A phenylalanine sits beside an arginine on a helix of our target, an ArsC family protein from Cardiobacterium. Together with a nearby strand and several aspartates, they form the site for a nanobody binder. Every structure and outcome here is computed rather than measured, and real binding may differ.

Target: MKLYGIPTCDSVRKARRILDQRGAHYQYIDLRQNPPDDALLRDWFARFGSALVNKRSTTYREHKAAVLAAEAAGDDALIALLHKYPTLIKRPVISRDDDVWLGLNVPPLQSP

Starting nanobody: EVQLVESGGGVVQPGGSLRLSCAASGFGKKPLYMYWYRQAAGIERELIASILGNYRITYVDSVKGRFTISRDNSENTMYLQMNSLRAEDTGLYYCTAIEAHYGRTGMGSRRYWGQGTLVTVSS

Predicted structure:
Amino acid sequence: MKLYGIPTCDSVRKARRILDQRGAHYQYIDLRQNPPDDALLRDWFARFGSALVNKRSTTYREHKAAVLAAEAAGDDALIALLHKYPTLIKRPVISRDDDVWLGLNVPPLQSP
Amino acid sequence: EVQLVESGGGVVQPGGSLRLSCAASGFGKKPLYMYWYRQAAGIERELIASILGNYRITYVDSVKGRFTISRDNSENTMYLQMNSLRAEDTGLYYCTAIEAHYGRTGMGSRRYWGQGTLVTVSS
Repeated sequence: MKLYGIPTCDSVRKARRILDQRGAHYQYIDLRQNPPDDALLRDWFARFGSALVNKRSTTYREHKAAVLAAEAAGDDALIALLHKYPTLIKRPVISRDDDVWLGLNVPPLQSP
Repeated sequence: EVQLVESGGGVVQPGGSLRLSCAASGFGKKPLYMYWYRQAAGIERELIASILGNYRITYVDSVKGRFTISRDNSENTMYLQMNSLRAEDTGLYYCTAIEAHYGRTGMGSRRYWGQGTLVTVSS
């Protein structure tokens, strides 16, 4: 199981606390230090589309015009922008086998 | 209840052609993306082609110009036309599709796999 996020993000800290308290085995991946490659980012975008963009982030507020332009220009432009600014990616992202989850209200973080 | 059923695999000589089909059923809503993967003996599955609806099509370089993906959204069926086949194209070909599930503050997505159809290219 992999958990992608930004270490200082409250939602990511909450997700890690939940998993750690259960003794769950997972790999933590920092989106800034180890940004997703093109294949992985395109897989996430295929699953979630524009919901992958974190519109509550400081990065979004700083680059809102660029995000809106990329959304209008199409998927390739938006994916390129997510490569440039990984903190635009909504977090946490959790992957296990064939499943990927986005956010906190998701099965891996809910009680067994 | 979700099913992906591949067909059309077989034995063919180098330079030959095959057409694969994948019928999808049991999805709560039509999957937006469908994919062909292949797996040669002893290696991991590789993505070879993808299609969003009938419009956005992507291929890996090793099959560009030889393979054509298409989709009939009314029948929820995907096809792979394989031309100019090579020995290196031998493998088990899987149809896959993804379906997203929504929560209040979170989303899930699952990839579904077919059983695969065997393509053998040999003289």

Numbering is sequential along each chain. The phenylalanine is target F48, and the binder's CDR3 loop lies against it while pairing with the backbone of target D98, V100 and L102. Each step changes the template, the best binder so far.

## Step 1: Serine to alanine

Problem: Binder S109 rests against target R47 and F48 and hydrogen-bonds to R47 and V100. What does S109A do?

Solution: Predicted binding is stronger, and this becomes the template. Alanine gives up the side-chain bond to target R47 but keeps the packing and backbone bonds, so the hydroxyl seems dispensable. Elsewhere, binder Y102 gains a hydrogen bond to target R47, the loop backbone bonds to target N105, and binder R56 loses its salt bridge to target D76.

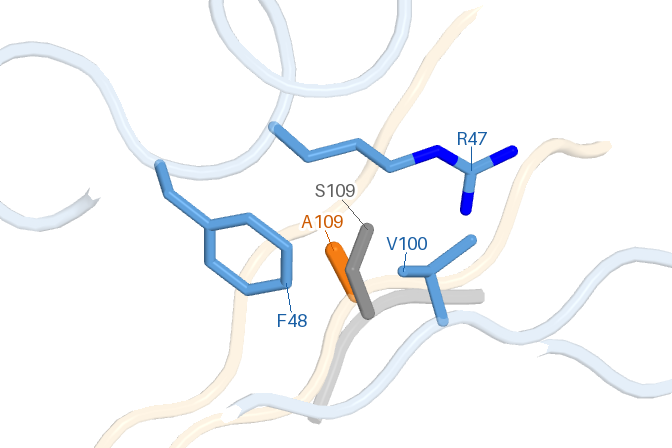
S109A, with the old side chain gray, the new one orange, and target R47, F48 and V100 blue. Here and below, any dashes link polar atoms that lie close in one sampled model; the text counts only contacts that most of the models share.

## Step 2: A charge in CDR1

Problem: Binder Y33 leans on target A46 and hydrogen-bonds to target D75. How does Y33R compare?

Solution: Predicted affinity is about level, and the template stays. Arginine forms a salt bridge with target D75 but loses the A46 packing, plausibly an even trade.

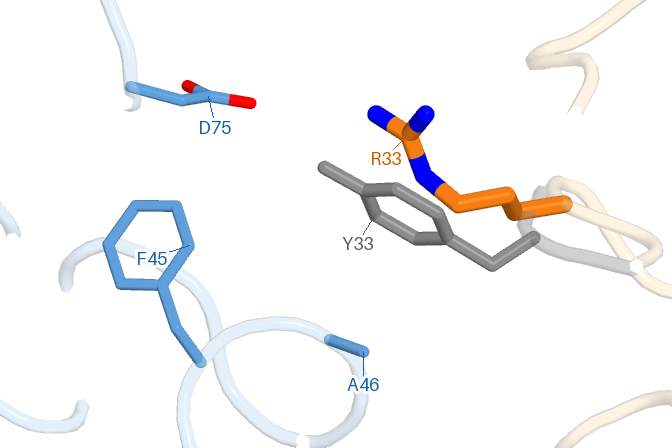
Y33R with target F45, A46 and D75.

## Step 3: Alanines, proline and glycine

Problem: Binder L52 grazes target D75, and the backbone of binder R104 bonds to target N105. Binder T105 brushes the target loop around N105, and binder G108 brushes target F48, V100 and W101. What follows from L52A/R104P/T105G/G108A?

Solution: The result is a predicted gain, and all four changes carry forward. Binder G105 now bonds to the backbone of target L104 and N105, while binder G106 loses its bond to N105. In the binder, P104 keeps its backbone bond, A108 touches only lightly, and A52 has no steady contact. Glycine may permit a closer turn that proline steadies, but no single change can be credited.

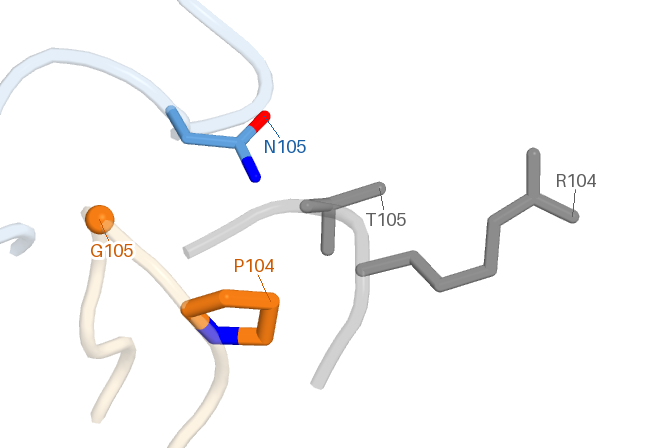
T105G and R104P by target N105, with the old binder laid onto the new pose.

## Step 4: A pair of tyrosines

Problem: Binder I98 lies against target A46 and R47. Binder R110 contacts target D98 and forms a salt bridge with target D99. What about I98Y/R110Y?

Solution: Predicted affinity falls. Binder Y98 hydrogen-bonds to target D43, and binder Y110 to target W101. However, the D99 salt bridge disappears, and binder R111 loses its bonds to target D43 and D98. The new contacts probably cannot repay the lost charge pairing.

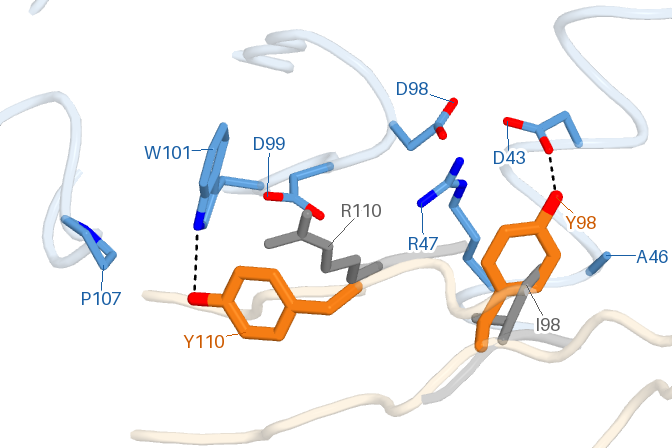
I98Y/R110Y with target D43, A46, R47, D98, D99 and W101.

## Step 5: Leucine and aspartate

Problem: Binder G105 bonds to target L104 and N105. Binder R111, though near target R47, forms a salt bridge with target D43 and a backbone bond with target D98. How does G105L/R111D fare?

Solution: Predicted binding is far weaker. No reliable pose emerges, so we can only infer that aspartate is repelled by the target's acids or that leucine strains the turn.

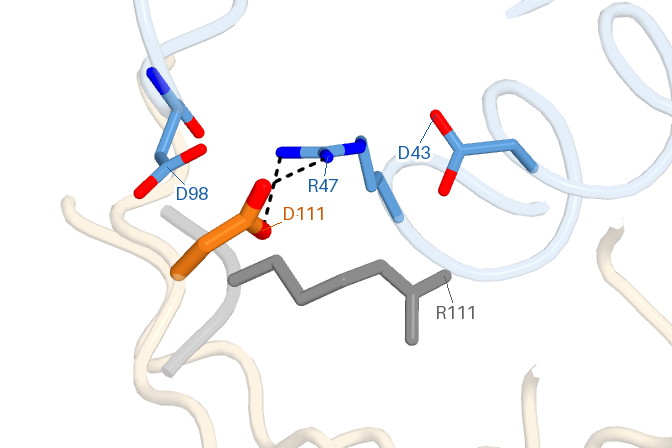
R111D with target D43, R47 and D98.

## Step 6: Neighbouring glycines

Problem: Binder Y35 grazes target A46, and binder G106 grazes target L102, N105 and V106. Binder G105 bonds to the target loop, and binder R110 to target D99. What does Y35F/G105T/G106A/R110F bring?

Solution: It brings a large predicted loss, with no dependable placement of the binder. Reduced loop flexibility and the removal of a positive charge may both contribute.

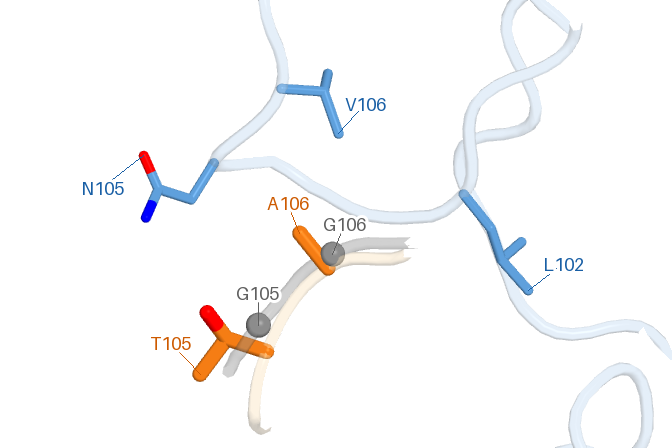
G105T and G106A with target L102, N105 and V106.

## Step 7: Position 106

Problem: Binder G106 makes only light contact with target L102, N105 and V106. What happens with G106T alone?

Solution: The variant is inferior by the score. Threonine hydrogen-bonds to the backbone of target N105, but binder G105 loses its bonds to target L104 and N105. Glycine at 106 probably helps position its neighbour.

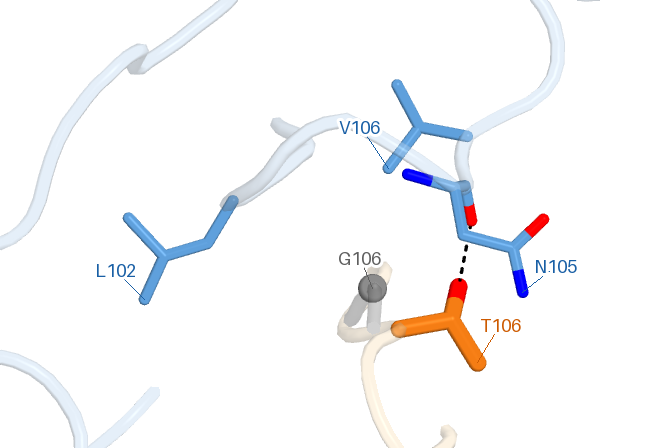
G106T with target L102, N105 and V106.

## Step 8: Rearranging charges

Problem: Binder A100 brushes target R47, while binder R110 pairs with target D99. Where does A100R/R110D lead?

Solution: Predicted affinity falls sharply, and the pose is uncertain. Each change puts a charge near a like charge on the target, making repulsion a likely cause.

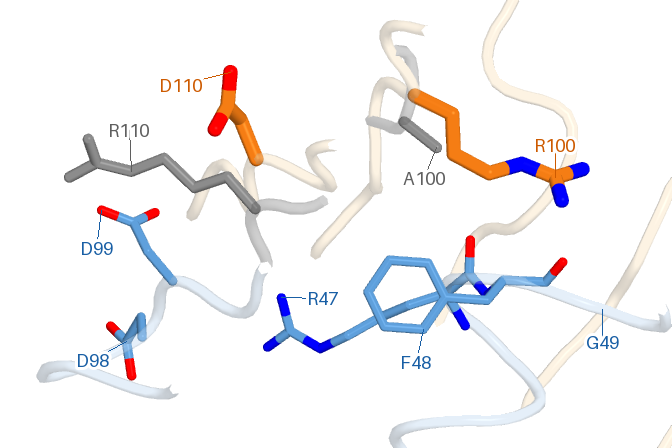
A100R/R110D with target R47, F48, D98 and D99.

## Step 9: Changes in CDR1 and CDR3

Problem: Binder Y35 skims target A46, binder G105 and G106 meet the target loop at N105, and binder R111 pairs with target D43. How does Y35V/G105T/G106Q/R111Y compare?

Solution: The set is predicted to be severely damaging. With no trustworthy pose, the replaced glycines and missing arginine remain suspects we cannot separate.

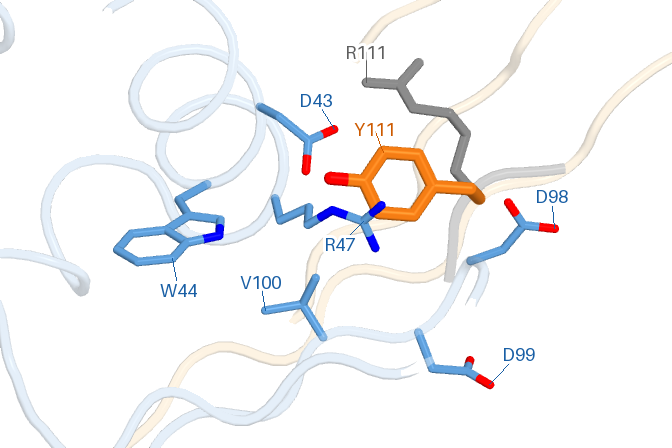
R111Y near target D43, R47 and D98, with the variant laid onto the template's pose.

## Step 10: Glutamate and histidine

Problem: Binder Y35 and I98 lie by target A46, binder G105 bonds to target L104 and N105, and binder R111 to target D43 and D98. What would you expect of Y35I/I98E/G105Y/R111H?

Solution: This design is far inferior by the score and has no convincing pose. Adding an acid and removing an arginine near target D43 may be unfavorable, as may a ring in the turn.

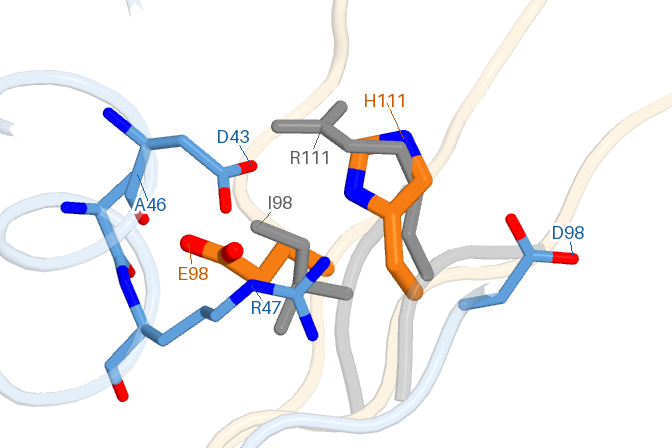
R111H and I98E near target D43, A46, R47 and D98, with the variant laid onto the template's pose.

## Step 11: Alanine to leucine

Problem: Binder A109 sits against target R47 and F48, its backbone paired with target V100. What does A109L do?

Solution: Predicted binding is much weaker, and the binder cannot be placed reliably. Since serine and alanine both fit, leucine is probably too large for the space.

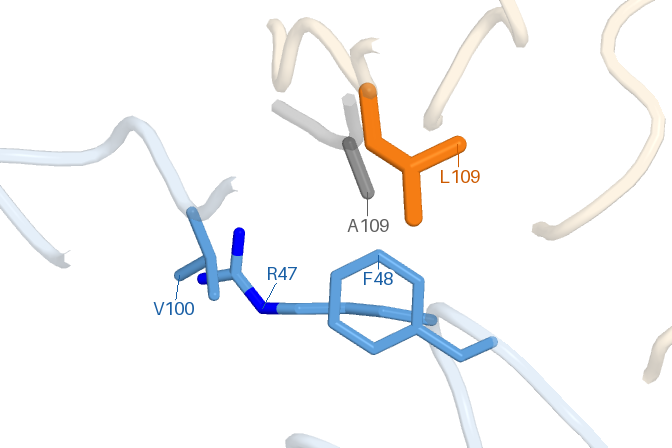
A109L with target R47, F48 and V100.

## Step 12: Arginine to tryptophan

Problem: Binder R111 links to target D43 by charge and to target D98 through its backbone. How does R111W fare?

Solution: This single change produces a large predicted loss and leaves the pose unresolved. It isolates the arginine's importance, which likely reflects its salt bridge and slender shape.

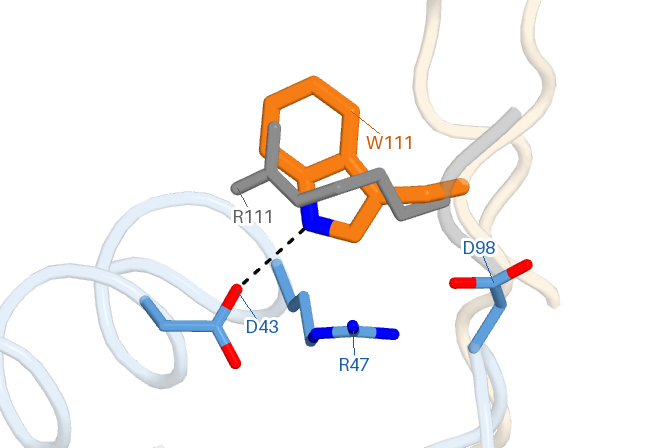
R111W with target D43, R47 and D98.

## Step 13: Leucine and tyrosine

Problem: Binder I98 rests on target A46 and R47, and binder R111 pairs with target D43. What about I98L/R111Y?

Solution: Predicted affinity drops steeply, with no credible pose. Step 12 suggests that losing the arginine could suffice, although leucine may contribute.

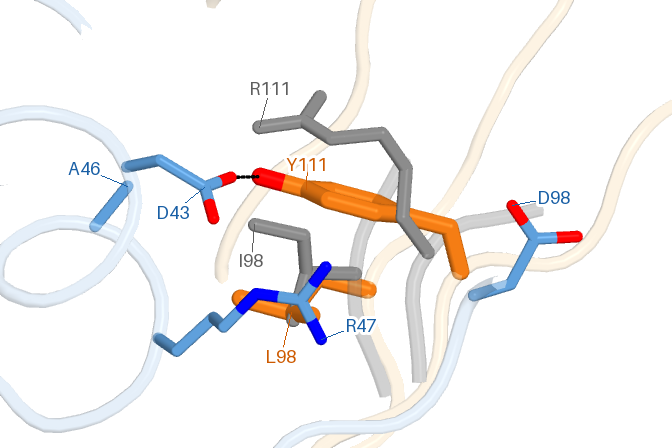
I98L/R111Y with target D43, A46, R47 and D98.

## Step 14: Lysine among other changes

Problem: Binder Y33 hydrogen-bonds to target D75, binder Y35 and G106 graze the target's helix and loop respectively, and binder R111 pairs with target D43. What follows from Y33L/Y35T/G106E/R111K?

Solution: The combination is predicted to be very damaging, and its pose is unreliable. Keeping a positive charge at 111 is insufficient here, perhaps because lysine bonds differently or because the other changes do the harm.

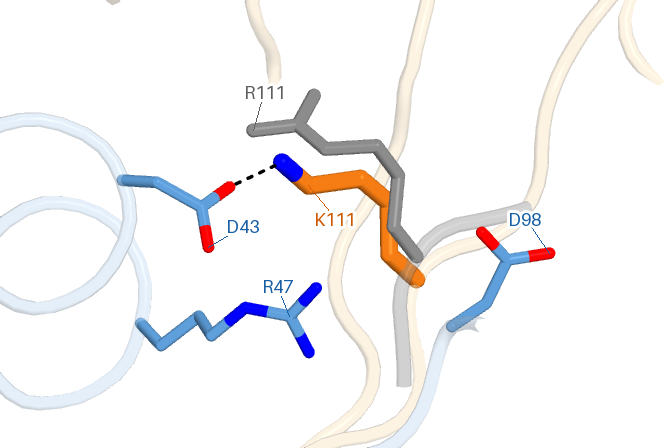
R111K with target D43, R47 and D98.

## Step 15: Methionine to tyrosine

Problem: Binder M107 nestles among target F48, A51 and L102 and bonds to the L102 backbone. How does M107Y compare?

Solution: It is predicted to be tolerated, with no clear gain, so the template stays. Tyrosine keeps those contacts, suggesting that this hydrophobic patch accepts different shapes.

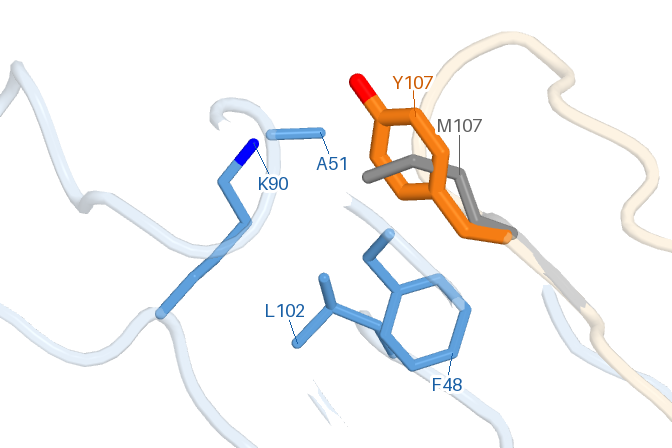
M107Y with target F48, A51, K90 and L102.

## Step 16: Changes in CDR2 and CDR3

Problem: Binder R56 pairs with target D75, and binder I98 contacts target A46 and R47. Binder Y102 bonds to target R47 and leans on target F48, which binder A108 grazes. What does R56S/I98V/Y102S/A108K bring?

Solution: Predicted binding is far weaker, with no settled pose. A removed salt bridge, reduced packing and crowding by lysine are all possible causes.

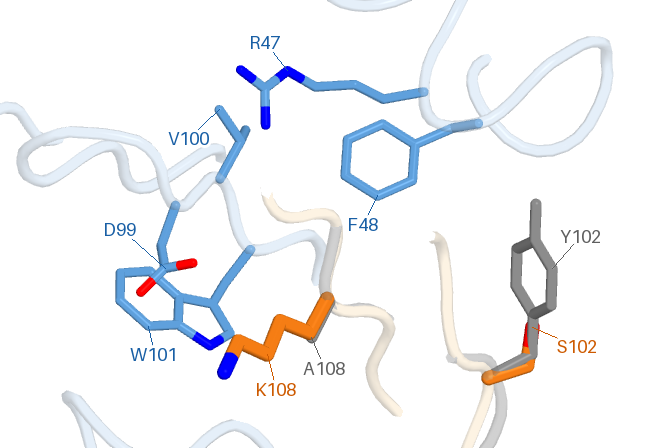
A108K and Y102S with target R47, F48, V100 and W101.

## Step 17: Larger side chains

Problem: Binder I98 contacts the target helix, binder G105 bonds to its loop, binder A108 skims its strand, and binder R110 pairs with target D99. Where does I98W/G105Q/A108I/R110W lead?

Solution: The predicted loss is large. There is no dependable pose to explain it, but added bulk and lost charge may disrupt the pairing along the strand.

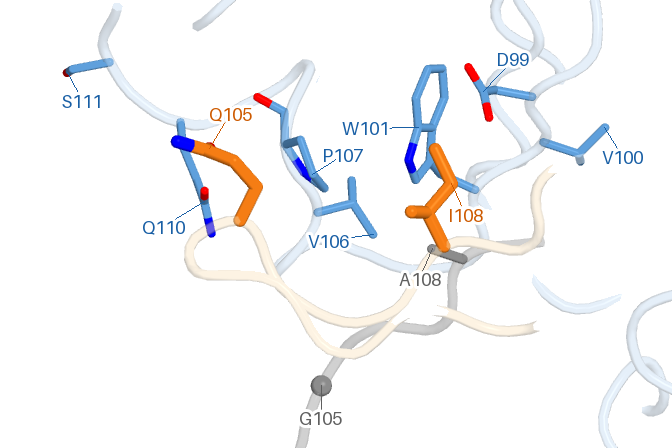
G105Q and A108I near target V100, W101, V106 and P107, with the variant laid onto the template's pose.

## Step 18: Branched side chains

Problem: Binder A100 brushes target R47, while binder M107 contacts target F48, A51 and L102. What happens with A100T/M107I?

Solution: Predicted affinity rises, and both changes are kept. Binder T100 hydrogen-bonds to the backbone of target R47, as binder Y102 ceases to. Binder I107 retains the packing on target F48 and L102 and the backbone bond, though packing on target A51 and binder I98's contact with target A46 lapse. Either the new bond or the stiffer isoleucine could explain the gain.

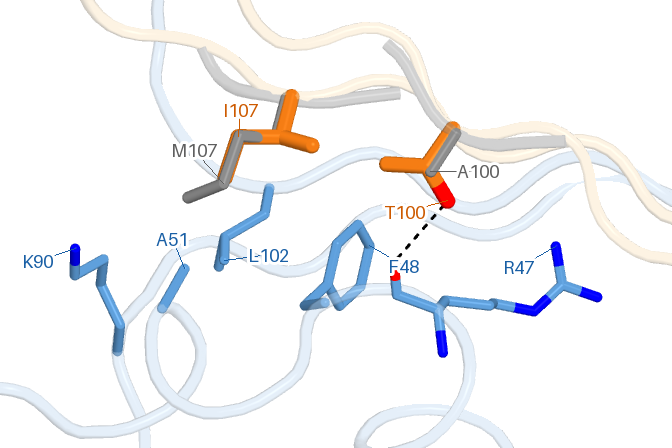
A100T/M107I with target R47, F48, A51 and L102.

## What the target wants

The best design comes from step 18. It carries L52A/A100T/R104P/T105G/M107I/G108A/S109A and has a confidently modelled interface, with predicted binding far stronger than at the start.

Final nanobody: EVQLVESGGGVVQPGGSLRLSCAASGFGKKPLYMYWYRQAAGIERELIASIAGNYRITYVDSVKGRFTISRDNSENTMYLQMNSLRAEDTGLYYCTAIETHYGPGGIAARRYWGQGTLVTVSS

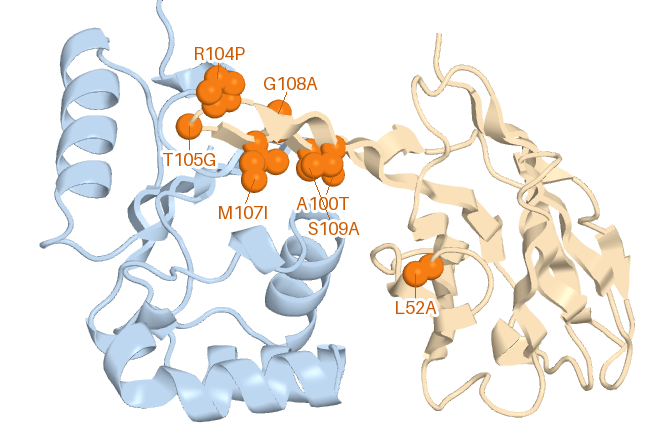
The final complex, with the target pale blue, the binder pale orange, and side chains that differ from the start as orange spheres.

The predictions favor a CDR3 whose backbone bonds along the target from D98 to N105. Around target F48, they favor a small alanine at binder 109 and a hydrophobic side chain at binder 107. The best design pairs isoleucine there with threonine at binder 100, which bonds to target R47. Glycines at binder 105 and 106, following proline at 104, appear to let the loop meet target N105.

Binder arginines at 56, 110 and 111 match target D75, D99 and D43 respectively, with the clearest evidence for 111. The predictions argue against replacing that arginine, adding bulk at binder 106 or 109 and, less directly, placing like charges together or trading salt bridges for aromatic contacts.